A binder for this site must cover exposed aromatic and aliphatic side chains while also accommodating the polar groups, charges and backbone edges between them. The target is a lipocalin/cytosolic fatty-acid binding domain-containing protein from flowering plants (Mesangiospermae), and the starting binder is a 74-residue, three-helix miniprotein.

Target sequence: MTTQKKEKEVVKDLDLERYMGRWYEIASFPSIFQPKNGVDTRATYTLNPDGTVDVLNETWNSGKRAFIQGSAYKTDPKSDEAKFKVKFYVPPFLPIIPVTGDYWVLYIDPKYQHAVIGQASRSYLWILSRTAHVEEETYKQLLEKAVEEGYDVSKLQKTPQSDTPPESNAAPDDTKDQMLK

Starting binder: MTREEVDAVFEAAIDFARDYDPDIVEPVEEAREEFRDDDDLDDDDSDYDDYLFNVFQDLSYLFNAAMDAAEERR

Structure prediction before any mutation:
Amino acid sequence: MTTQKKEKEVVKDLDLERYMGRWYEIASFPSIFQPKNGVDTRATYTLNPDGTVDVLNETWNSGKRAFIQGSAYKTDPKSDEAKFKVKFYVPPFLPIIPVTGDYWVLYIDPKYQHAVIGQASRSYLWILSRTAHVEEETYKQLLEKAVEEGYDVSKLQKTPQSDTPPESNAAPDDTKDQMLK
Amino acid sequence: MTREEVDAVFEAAIDFARDYDPDIVEPVEEAREEFRDDDDLDDDDSDYDDYLFNVFQDLSYLFNAAMDAAEERR
């Protein structure tokens, strides 16, 4: 009997309303489009009355805003685990083919300021924060959480974040960030 | 999605890019070649669906930006 990694643990009983709002991407695994060219990459989550989440992902490439709109939902609505699927449609000019990916909240700090997001496959990893920049010690602690869940953090690439994040027509207000301080 | 279906989405994307923003044709062609070079990725592997999600996320970023720019020119 091999003693491989134990099953991944995810956050339980995530406060979904508290999780909503803006999250800046601090680091993530690289994609097929190499190297990553986006700056100020961020996500904005809005909770719907039916329990689904509207997802707006944004990035800036050479000053041009790019975005994706999609939805997130619990993989198992009866589970207390923070395991979601994120869905959007392709191609963008004729969006009829759904694609889905795992969104597993591996870690959330008690103040809901920093999160580590993974997938069942461990194919991708995101480090998210309510602020565009995090202190080095905080970043190290987030990496430790990812390592505890079996991720190879040497693959992470830091996402460039400007000092003054750009505005967006769909951007949530700053009130949620202030309320969480 | 099968690998053939994914390749068909890349082909449609390249055709669209030629009409609407020729500057993104090369990045999309490069991504198609990177996908083809990853033919060791097993279709029944749990990694495949998540890999496709990330590929199509980046592709969608490119096309949403191009389509926004085209709307502004009209």
């Amino acid at each position: 009997m091999t003693t491989q990694k134990k099953e991944k643990e995810v956050v339980k009983d995530l406060d979904l309303e508290r999780y909503m709002g803006r999250w800046y991407e601090i680091a993530s695994f690289p994609s097929i489009f190499q190297p990553k060219n986006g700056v100020d990459t961020r996500a904005t989550y809005t909770l719907n009355p039916d329990g689904t989440v509207d997802v707006l992902n944004e990035t800036w490439n050479s000053g041009k805003r790019a975005f994706i709109q999609g939805s997130a939902y619990k993989t198992d609505p009866k589970s207390d685990e923070a395991k979601f699927k994120v869905k959007f449609y392709v191609p963008p000019f004729l969006p009829i083919i759904p694609v889905t990916g795992d969104y597993w909240v591996l870690y959330i700090d008690p103040k809901y300021q920093h999160a580590v997001i993974g997938q069942a496959s461990r194919s991708y990893l995101w480090i998210l924060s309510r602020t565009a920049h995090v202190e080095e010690e905080t970043y190290k602690q987030l990496l430790e959480k990812a390592v505890e869940e079996g991720y190879d953090v040497s693959k992470l690439q830091k996402t460039p974040q400007s000092d003054t994040p750009p505005e967006s027509n769909a951007a949530p207000d700053d009130t949620k960030d202030q309320m969480l301080k | 999605m099968t690998r053939e279906e994914v390749d068909a989405v890349f082909e449609a994307a390249i055709d669209f890019a030629r009409d609407y923003d020729p500057d993104i044709v090369e990045p999309v062609e490069e991504a198609r070649e990177e996908f083809r070079d990853d033919d060791d990725l097993d279709d029944d592997d749990s990694d495949y669906d998540d890999y496709l999600f990330n590929v199509f996320q980046d592709l969608s970023y490119l096309f949403n930006a191009a389509m926004d720019a085209a709307e502004e020119r009209r």

All structures here are computational predictions, and each outcome is calculated from the modelled interface rather than measured. Every mutant is built on, and compared with, the current lead, which is initially the starting binder. All substitutions are in the binder.

## Mutant 1: F56L

Binder F56, on helix 3, lies against the target's F88, V90 and V99. Replacing it with leucine is computed to be unfavorable. L56 retains only V99, which suggests that the smaller side chain cannot span this hydrophobic patch as the ring does.

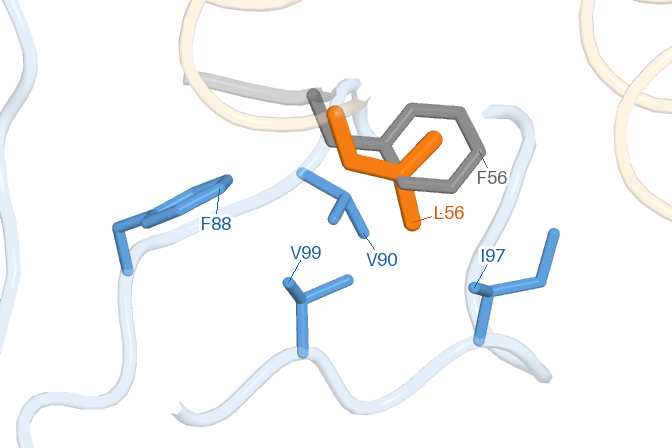
F56L beside target F88, V90, I97 and V99, with the old side chain gray, the new one orange and target residues blue. Only one of the repeated predictions is pictured each time, with dashes for its possible hydrogen bonds; a bond that most other predictions lack is treated as absent in the text.

## Mutant 2: A13F

On helix 1, binder A13 only grazes target F93. A13F is computed to be favorable and becomes the current lead. The new ring meets target P91, P92 and F93, probably covering nonpolar loop surface that a methyl group leaves exposed. Proline rings are common partners for aromatic side chains.

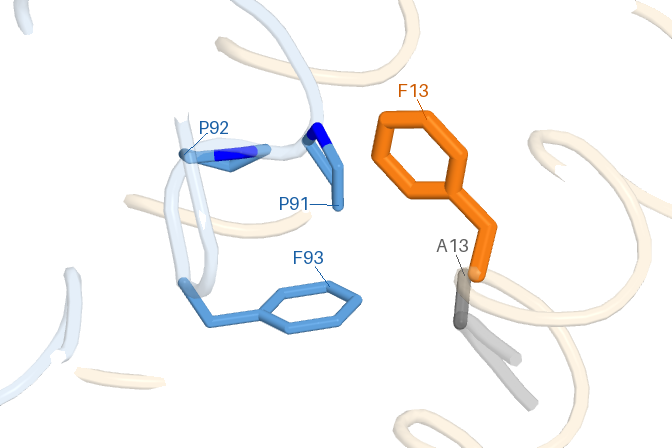
A13F with target P91, P92 and F93.

## Mutant 3: D58I

Binder D58, on helix 3, hydrogen-bonds to target S31 and the backbone of I32, and touches F33. The computed effect of isoleucine here is unfavorable. I58 contacts S31 and F33 but forms neither hydrogen bond. A purely nonpolar, β-branched side chain may be a poor match for this partly polar loop.

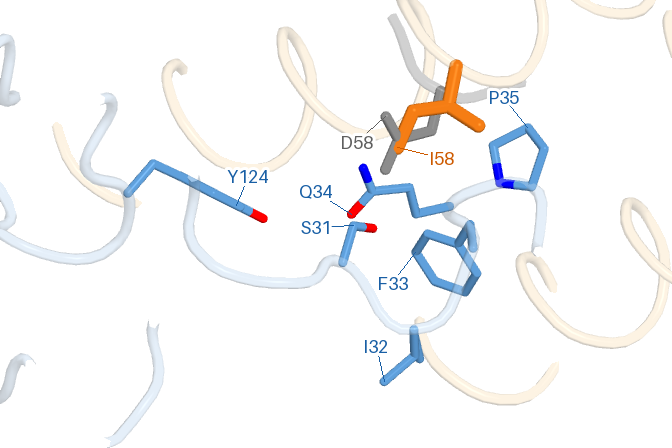
D58I near target S31, I32 and F33.

## Mutant 4: A12M

Binder A12, on helix 1, makes marginal contact with target F93. Methionine is computed to be favorable, so A12M joins A13F in the current lead. M12 reaches target P91, although binder F13 loses contact with F93. The long, flexible side chain plausibly extends the nonpolar cover over this loop.

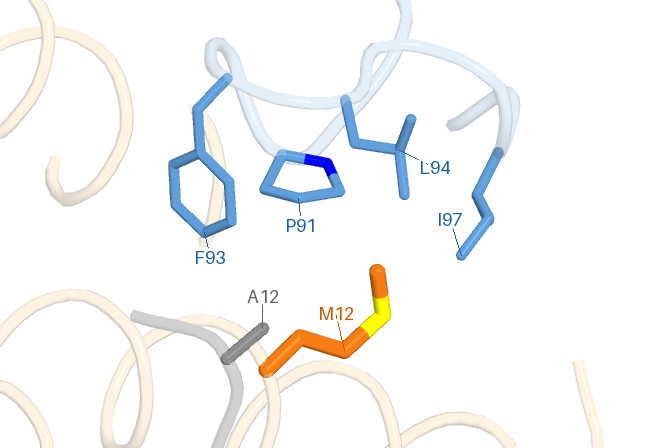
A12M with target P91, F93, L94 and I97.

## Mutant 5: R74E

The binder's C-terminal R74 has no persistent partner on the target. Reversing its charge is computed to be essentially neutral, and the current lead is retained. E74 just brushes target M179, consistent with a position too peripheral to matter much.

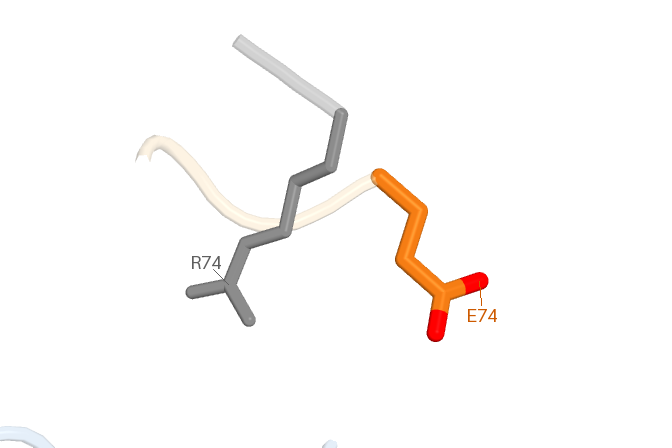
R74E, with the old binder laid onto the new pose and no target residue close enough to draw.

## Mutant 6: V9I

Binder V9, on helix 1, rests against target I97. V9I is computed to make little difference and is not kept. I9 touches the same residue, so the added carbon appears to find no useful new surface.

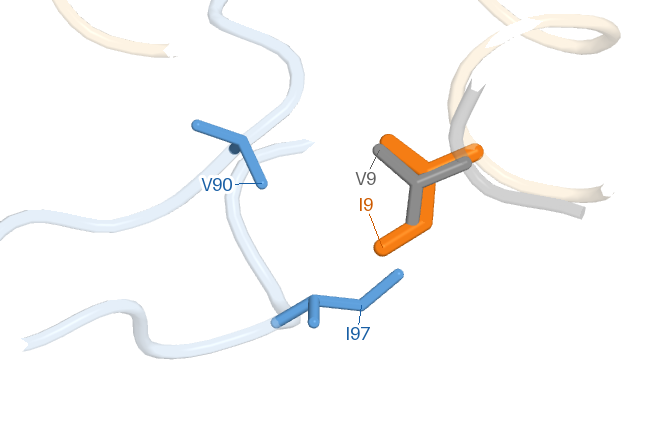
V9I next to target V90 and I97.

## Mutant 7: M1F, A31I, D49L, A65Q

Binder M1 contacts target I97. The other positions are only lightly engaged: binder A31 with target I32, D49 with target T100, and A65 with target R65 and A66. Together, the substitutions are computed to be strongly unfavorable. The binder can no longer be placed reliably, so neither new contacts nor a responsible substitution can be identified.

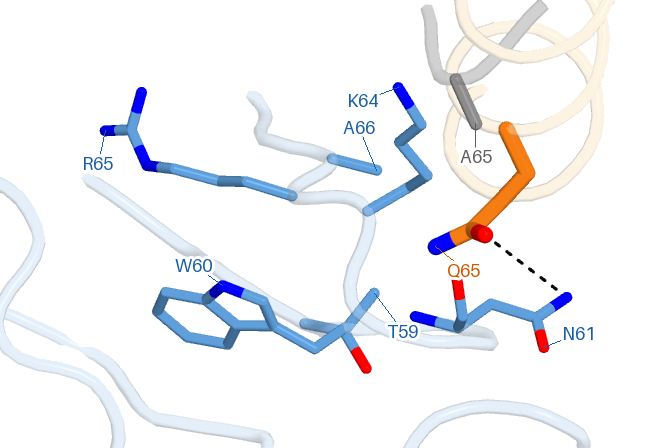
A65Q near target T59, W60, N61, K64, R65 and A66.

## Mutant 8: V9A, D50N, A65F, D68A

Binder V9 contacts target I97, while A65 and D68 skim the target strand around R65. Binder D50 hydrogen-bonds to target S121 and the backbone of D102, but sits near that aspartate's like charge. The combination is computed to be unfavorable.

N50 trades the S121 bond for an additional one to D102. F65 reaches target T59, W60, N61 and A66, and A68 meets target K64, but A9 has only a faint hold on V90 and I97. Lost packing there and at binder Y61, N64 and M67 may outweigh the gains, though no substitution is isolated.

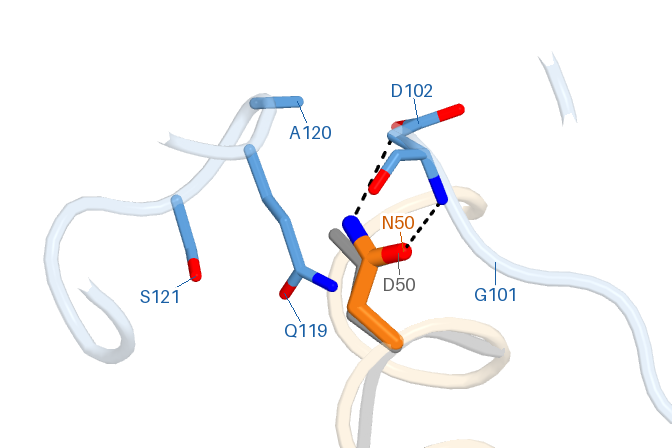
D50N with target G101, D102, Q119 and S121.

## Mutant 9: L62V

Binder L62, on helix 3, leans on target F33. Shortening it to valine is computed to be unfavorable. V62 still touches F33, so the contacts do not explain the result; valine's lower helix propensity is one possibility.

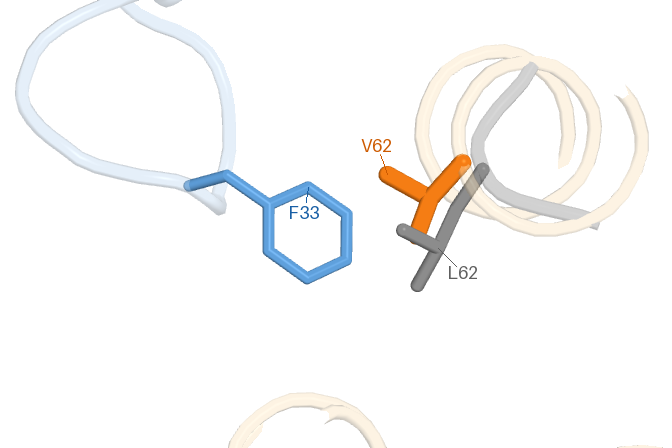
L62V beside target F33.

## Mutant 10: F53E

Binder F53, on helix 3, covers target V86, F88, V99, T100 and G101. Glutamate at this position is computed to be highly unfavorable. E53 keeps F88, T100 and G101 but loses both valines. The likely cost is twofold: less hydrophobic packing, and a carboxylate partly shielded from water with no compensating charge.

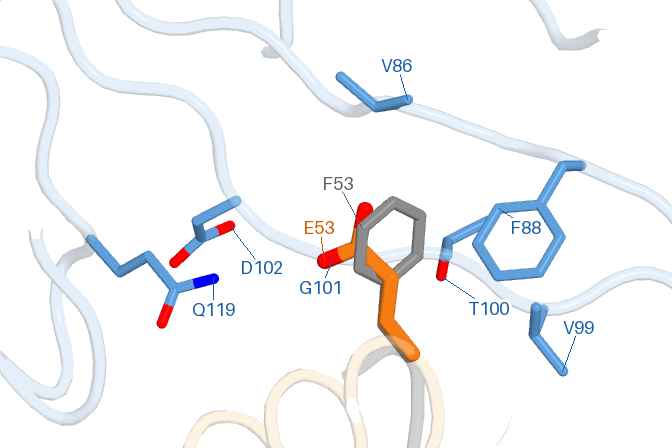
F53E with target V86, F88, V99, T100 and G101.

## Mutant 11: L59W

Binder L59, on helix 3, sits against target F33. The change to tryptophan is computed to be strongly unfavorable. Despite its size, W59 only grazes target F33 and Q34, and binder D58 and L62 also lose F33. The indole probably does not fit the leucine's space and disturbs its neighbors.

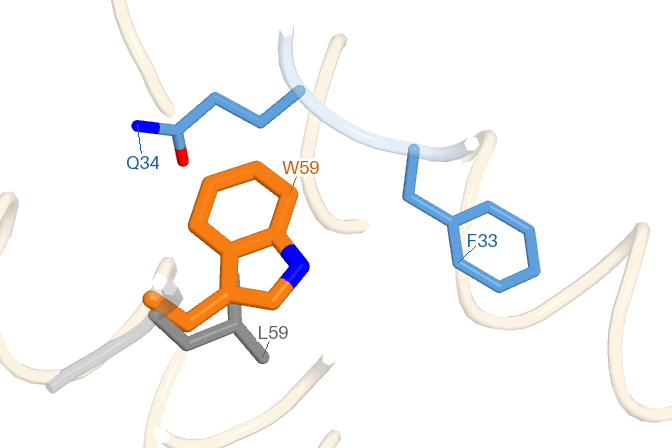
L59W near target F33 and Q34.

## Mutant 12: F16Q, D38N, D50N, D58S

Binder F16 contacts target F93, and D38, in a loop, has no lasting target contact. Binder D50 bonds to target S121 and the D102 backbone, and D58 to target S31 and the I32 backbone. As a set, these substitutions are computed to be unfavorable.

Q16 keeps F93 and N38 stays off the interface. N50 again exchanges its S121 bond for another to D102, and it also touches target Y124. S58 retains only F33, which binder L62 loses. Thinner coverage of that loop could explain the outcome, but the individual effects cannot be separated.

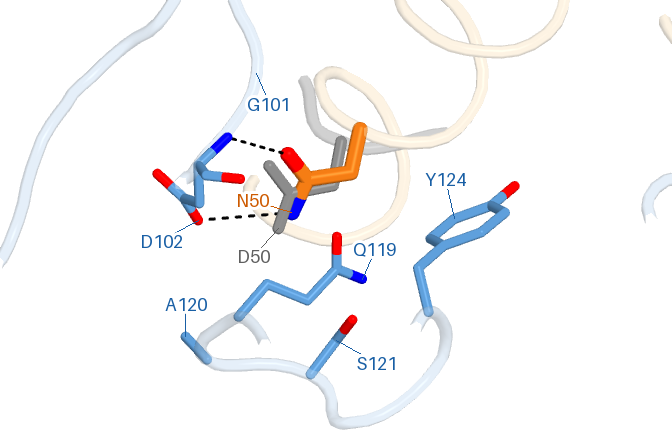
D50N among target D102, Q119, S121 and Y124.

## Mutant 13: L59T, S60A, M67F, E72L

On helix 3, binder L59 contacts target F33, S60 contacts target I68 and P92, and M67 contacts target P92 and F93; E72 has no regular partner. The computed outcome is highly unfavorable. T59 disengages from the target, A60 and F67 both lose P92, and L72 remains unengaged. Reduced packing around F33 and P92 is a plausible cause, without pointing to any one substitution.

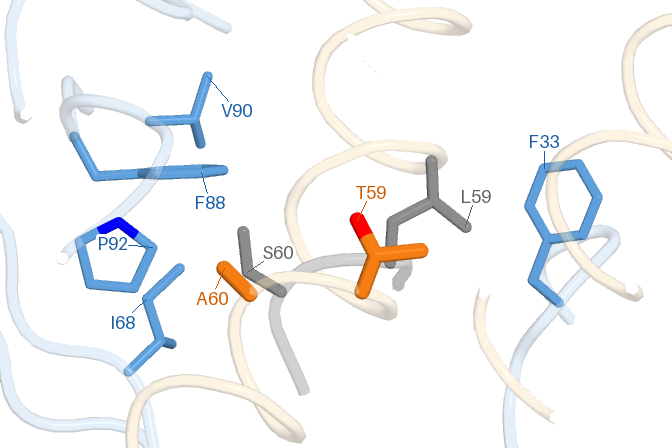
S60A and L59T with target F33, I68, F88, V90 and P92.

## Mutant 14: P27E

Binder P27, on helix 2, has only a glancing contact with target F33. P27E is computed to be unfavorable. E27 touches F33 just as lightly, so local contacts offer little explanation. Binder D58 loses its bond to the target I32 backbone, but it also does so in the neutral V9I mutant.

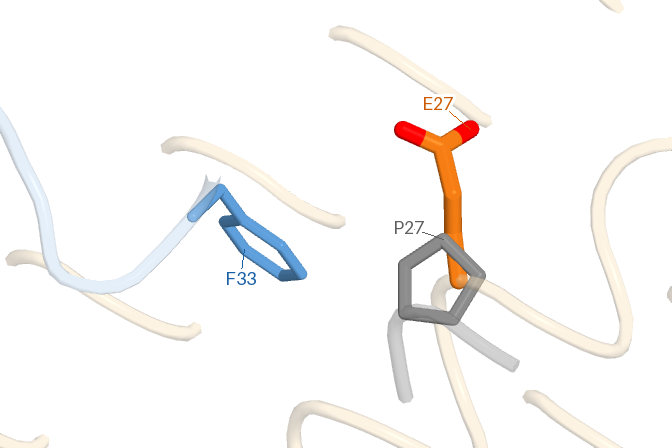
P27E beside target F33.

## Mutant 15: F63Y

Binder F63, on helix 3, contacts target F93. Adding a hydroxyl to its ring is computed to be strongly unfavorable. Y63 touches both P92 and F93, while binder N64 and M67 lose P92. The hydroxyl gains no hydrogen bond to the target and may be costly to accommodate in these nonpolar surroundings.

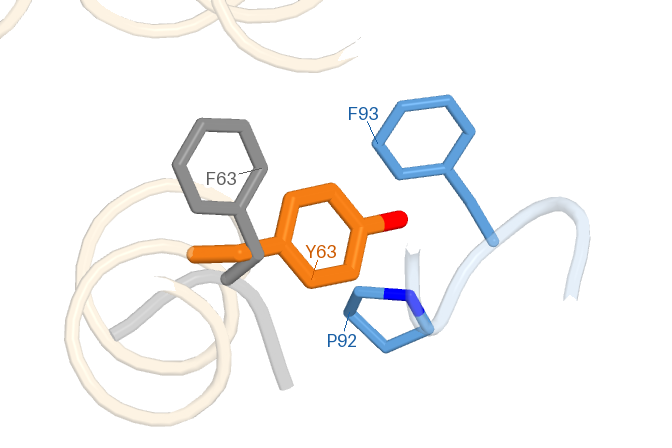
F63Y with target P92 and F93.

## Mutant 16: F13R, D50S, L59N, M67R

Binder F13 and M67 share the target's P91–F93 loop, L59 contacts target F33, and D50 bonds to target D102 and S121. This mutant is computed to be highly unfavorable, and the prediction yields no dependable binding arrangement. Putting charged or polar groups at several nonpolar contacts is a likely reason, although their separate roles are unknown.

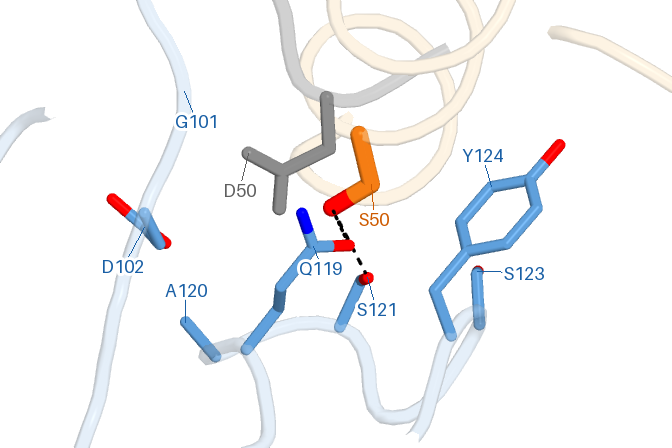
D50S near target D102, Q119, S121 and Y124.

## Mutant 17: D68Q

Binder D68, late in helix 3, lightly touches target R65 and F67. Glutamine is computed to be roughly neutral, leaving the current lead unchanged. Q68 and binder N64 pack against F67, while N64 loses target P92, so small gains and losses may cancel.

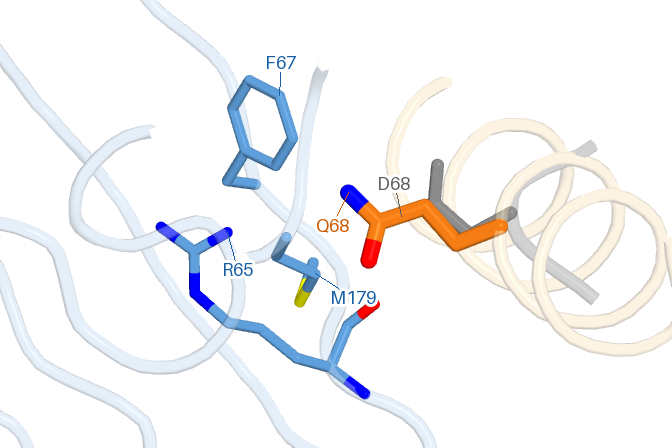
D68Q with target R65, F67 and M179.

## Mutant 18: F16Q, D50N, D58Q, N64M

Binder F16 contacts target F93, D50 lies near the like charge of target D102, and D58 bonds to the target's S31–I32 segment. Binder N64 hydrogen-bonds to the backbone of target F67 and touches P92. The combination is computed to be favorable and becomes the current lead.

Q16 keeps F93, and N50 bonds to both the backbone and side chain of D102 without the charge repulsion. Q58 contacts S31 and F33 without the former hydrogen bonds, so those bonds appear dispensable in this setting. M64 gives up its own hydrogen bond and lies across target A66, F67 and P92.

F16Q and D50N also occur in the unfavorable mutant 12. The difference therefore rests on N64M, glutamine instead of serine at 58, the retention of D38, or some mixture of these.

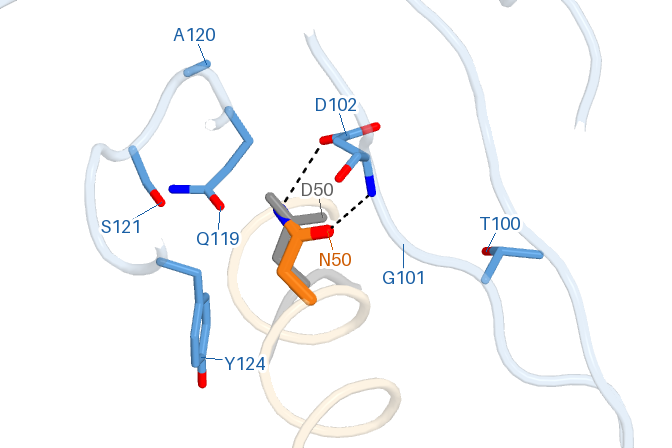
D50N with target G101, D102, Q119, S121 and Y124.

## Final design

The best design overall is mutant 18, which carries A12M, A13F, F16Q, D50N, D58Q and N64M. Its interface is predicted with confidence, and the accumulated changes are computed to be strongly favorable relative to the starting binder.

Final binder: MTREEVDAVFEMFIDQARDYDPDIVEPVEEAREEFRDDDDLDDDDSDYDNYLFNVFQQLSYLFMAAMDAAEERR

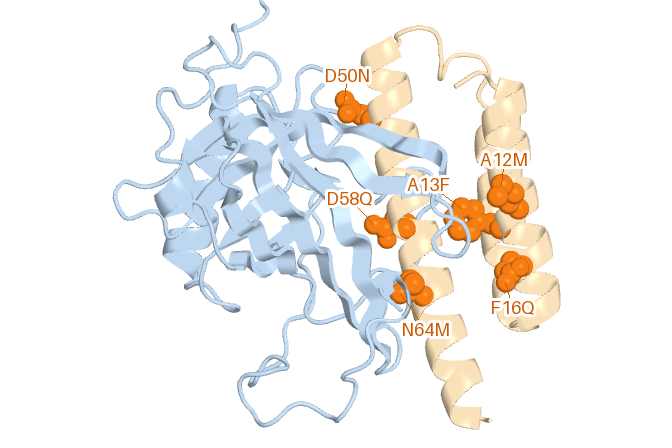
The final complex, with the target pale blue, the binder pale orange and side chains that differ from the start as orange spheres.

## Preferences of the site

The predictions favor an interface carried by binder helix 3, with phenylalanines at 53 and 56 over the target's hydrophobic patch of V86, F88, V90 and V99. Leucines are preferred at binder 59 and 62, near target F33. Binder Y61 covers the target strands around T59 and I68, though it is never varied.

The target's P91–L94 loop favors large nonpolar partners. Binder F13 and M12 are the only individually demonstrated predicted gains, and F63 is preferred to tyrosine. At binder 9, valine and isoleucine serve about equally against target I97.

Neutral amides at binder 16, 50 and 58 and methionine at 64 are supported only as a group, with N50 offering a hydrogen-bond donor to target D102. In the final model, binder E71 and E72 also form salt bridges with target K176 and K64, respectively, while the substitutions tested alone at binder 68 and 74 matter little.

The predictions argue most strongly against a negative charge at binder 53, tryptophan at 59 and a ring hydroxyl at 63. They also disfavor smaller side chains at 56 and 62, isoleucine at 58 and glutamate in place of P27.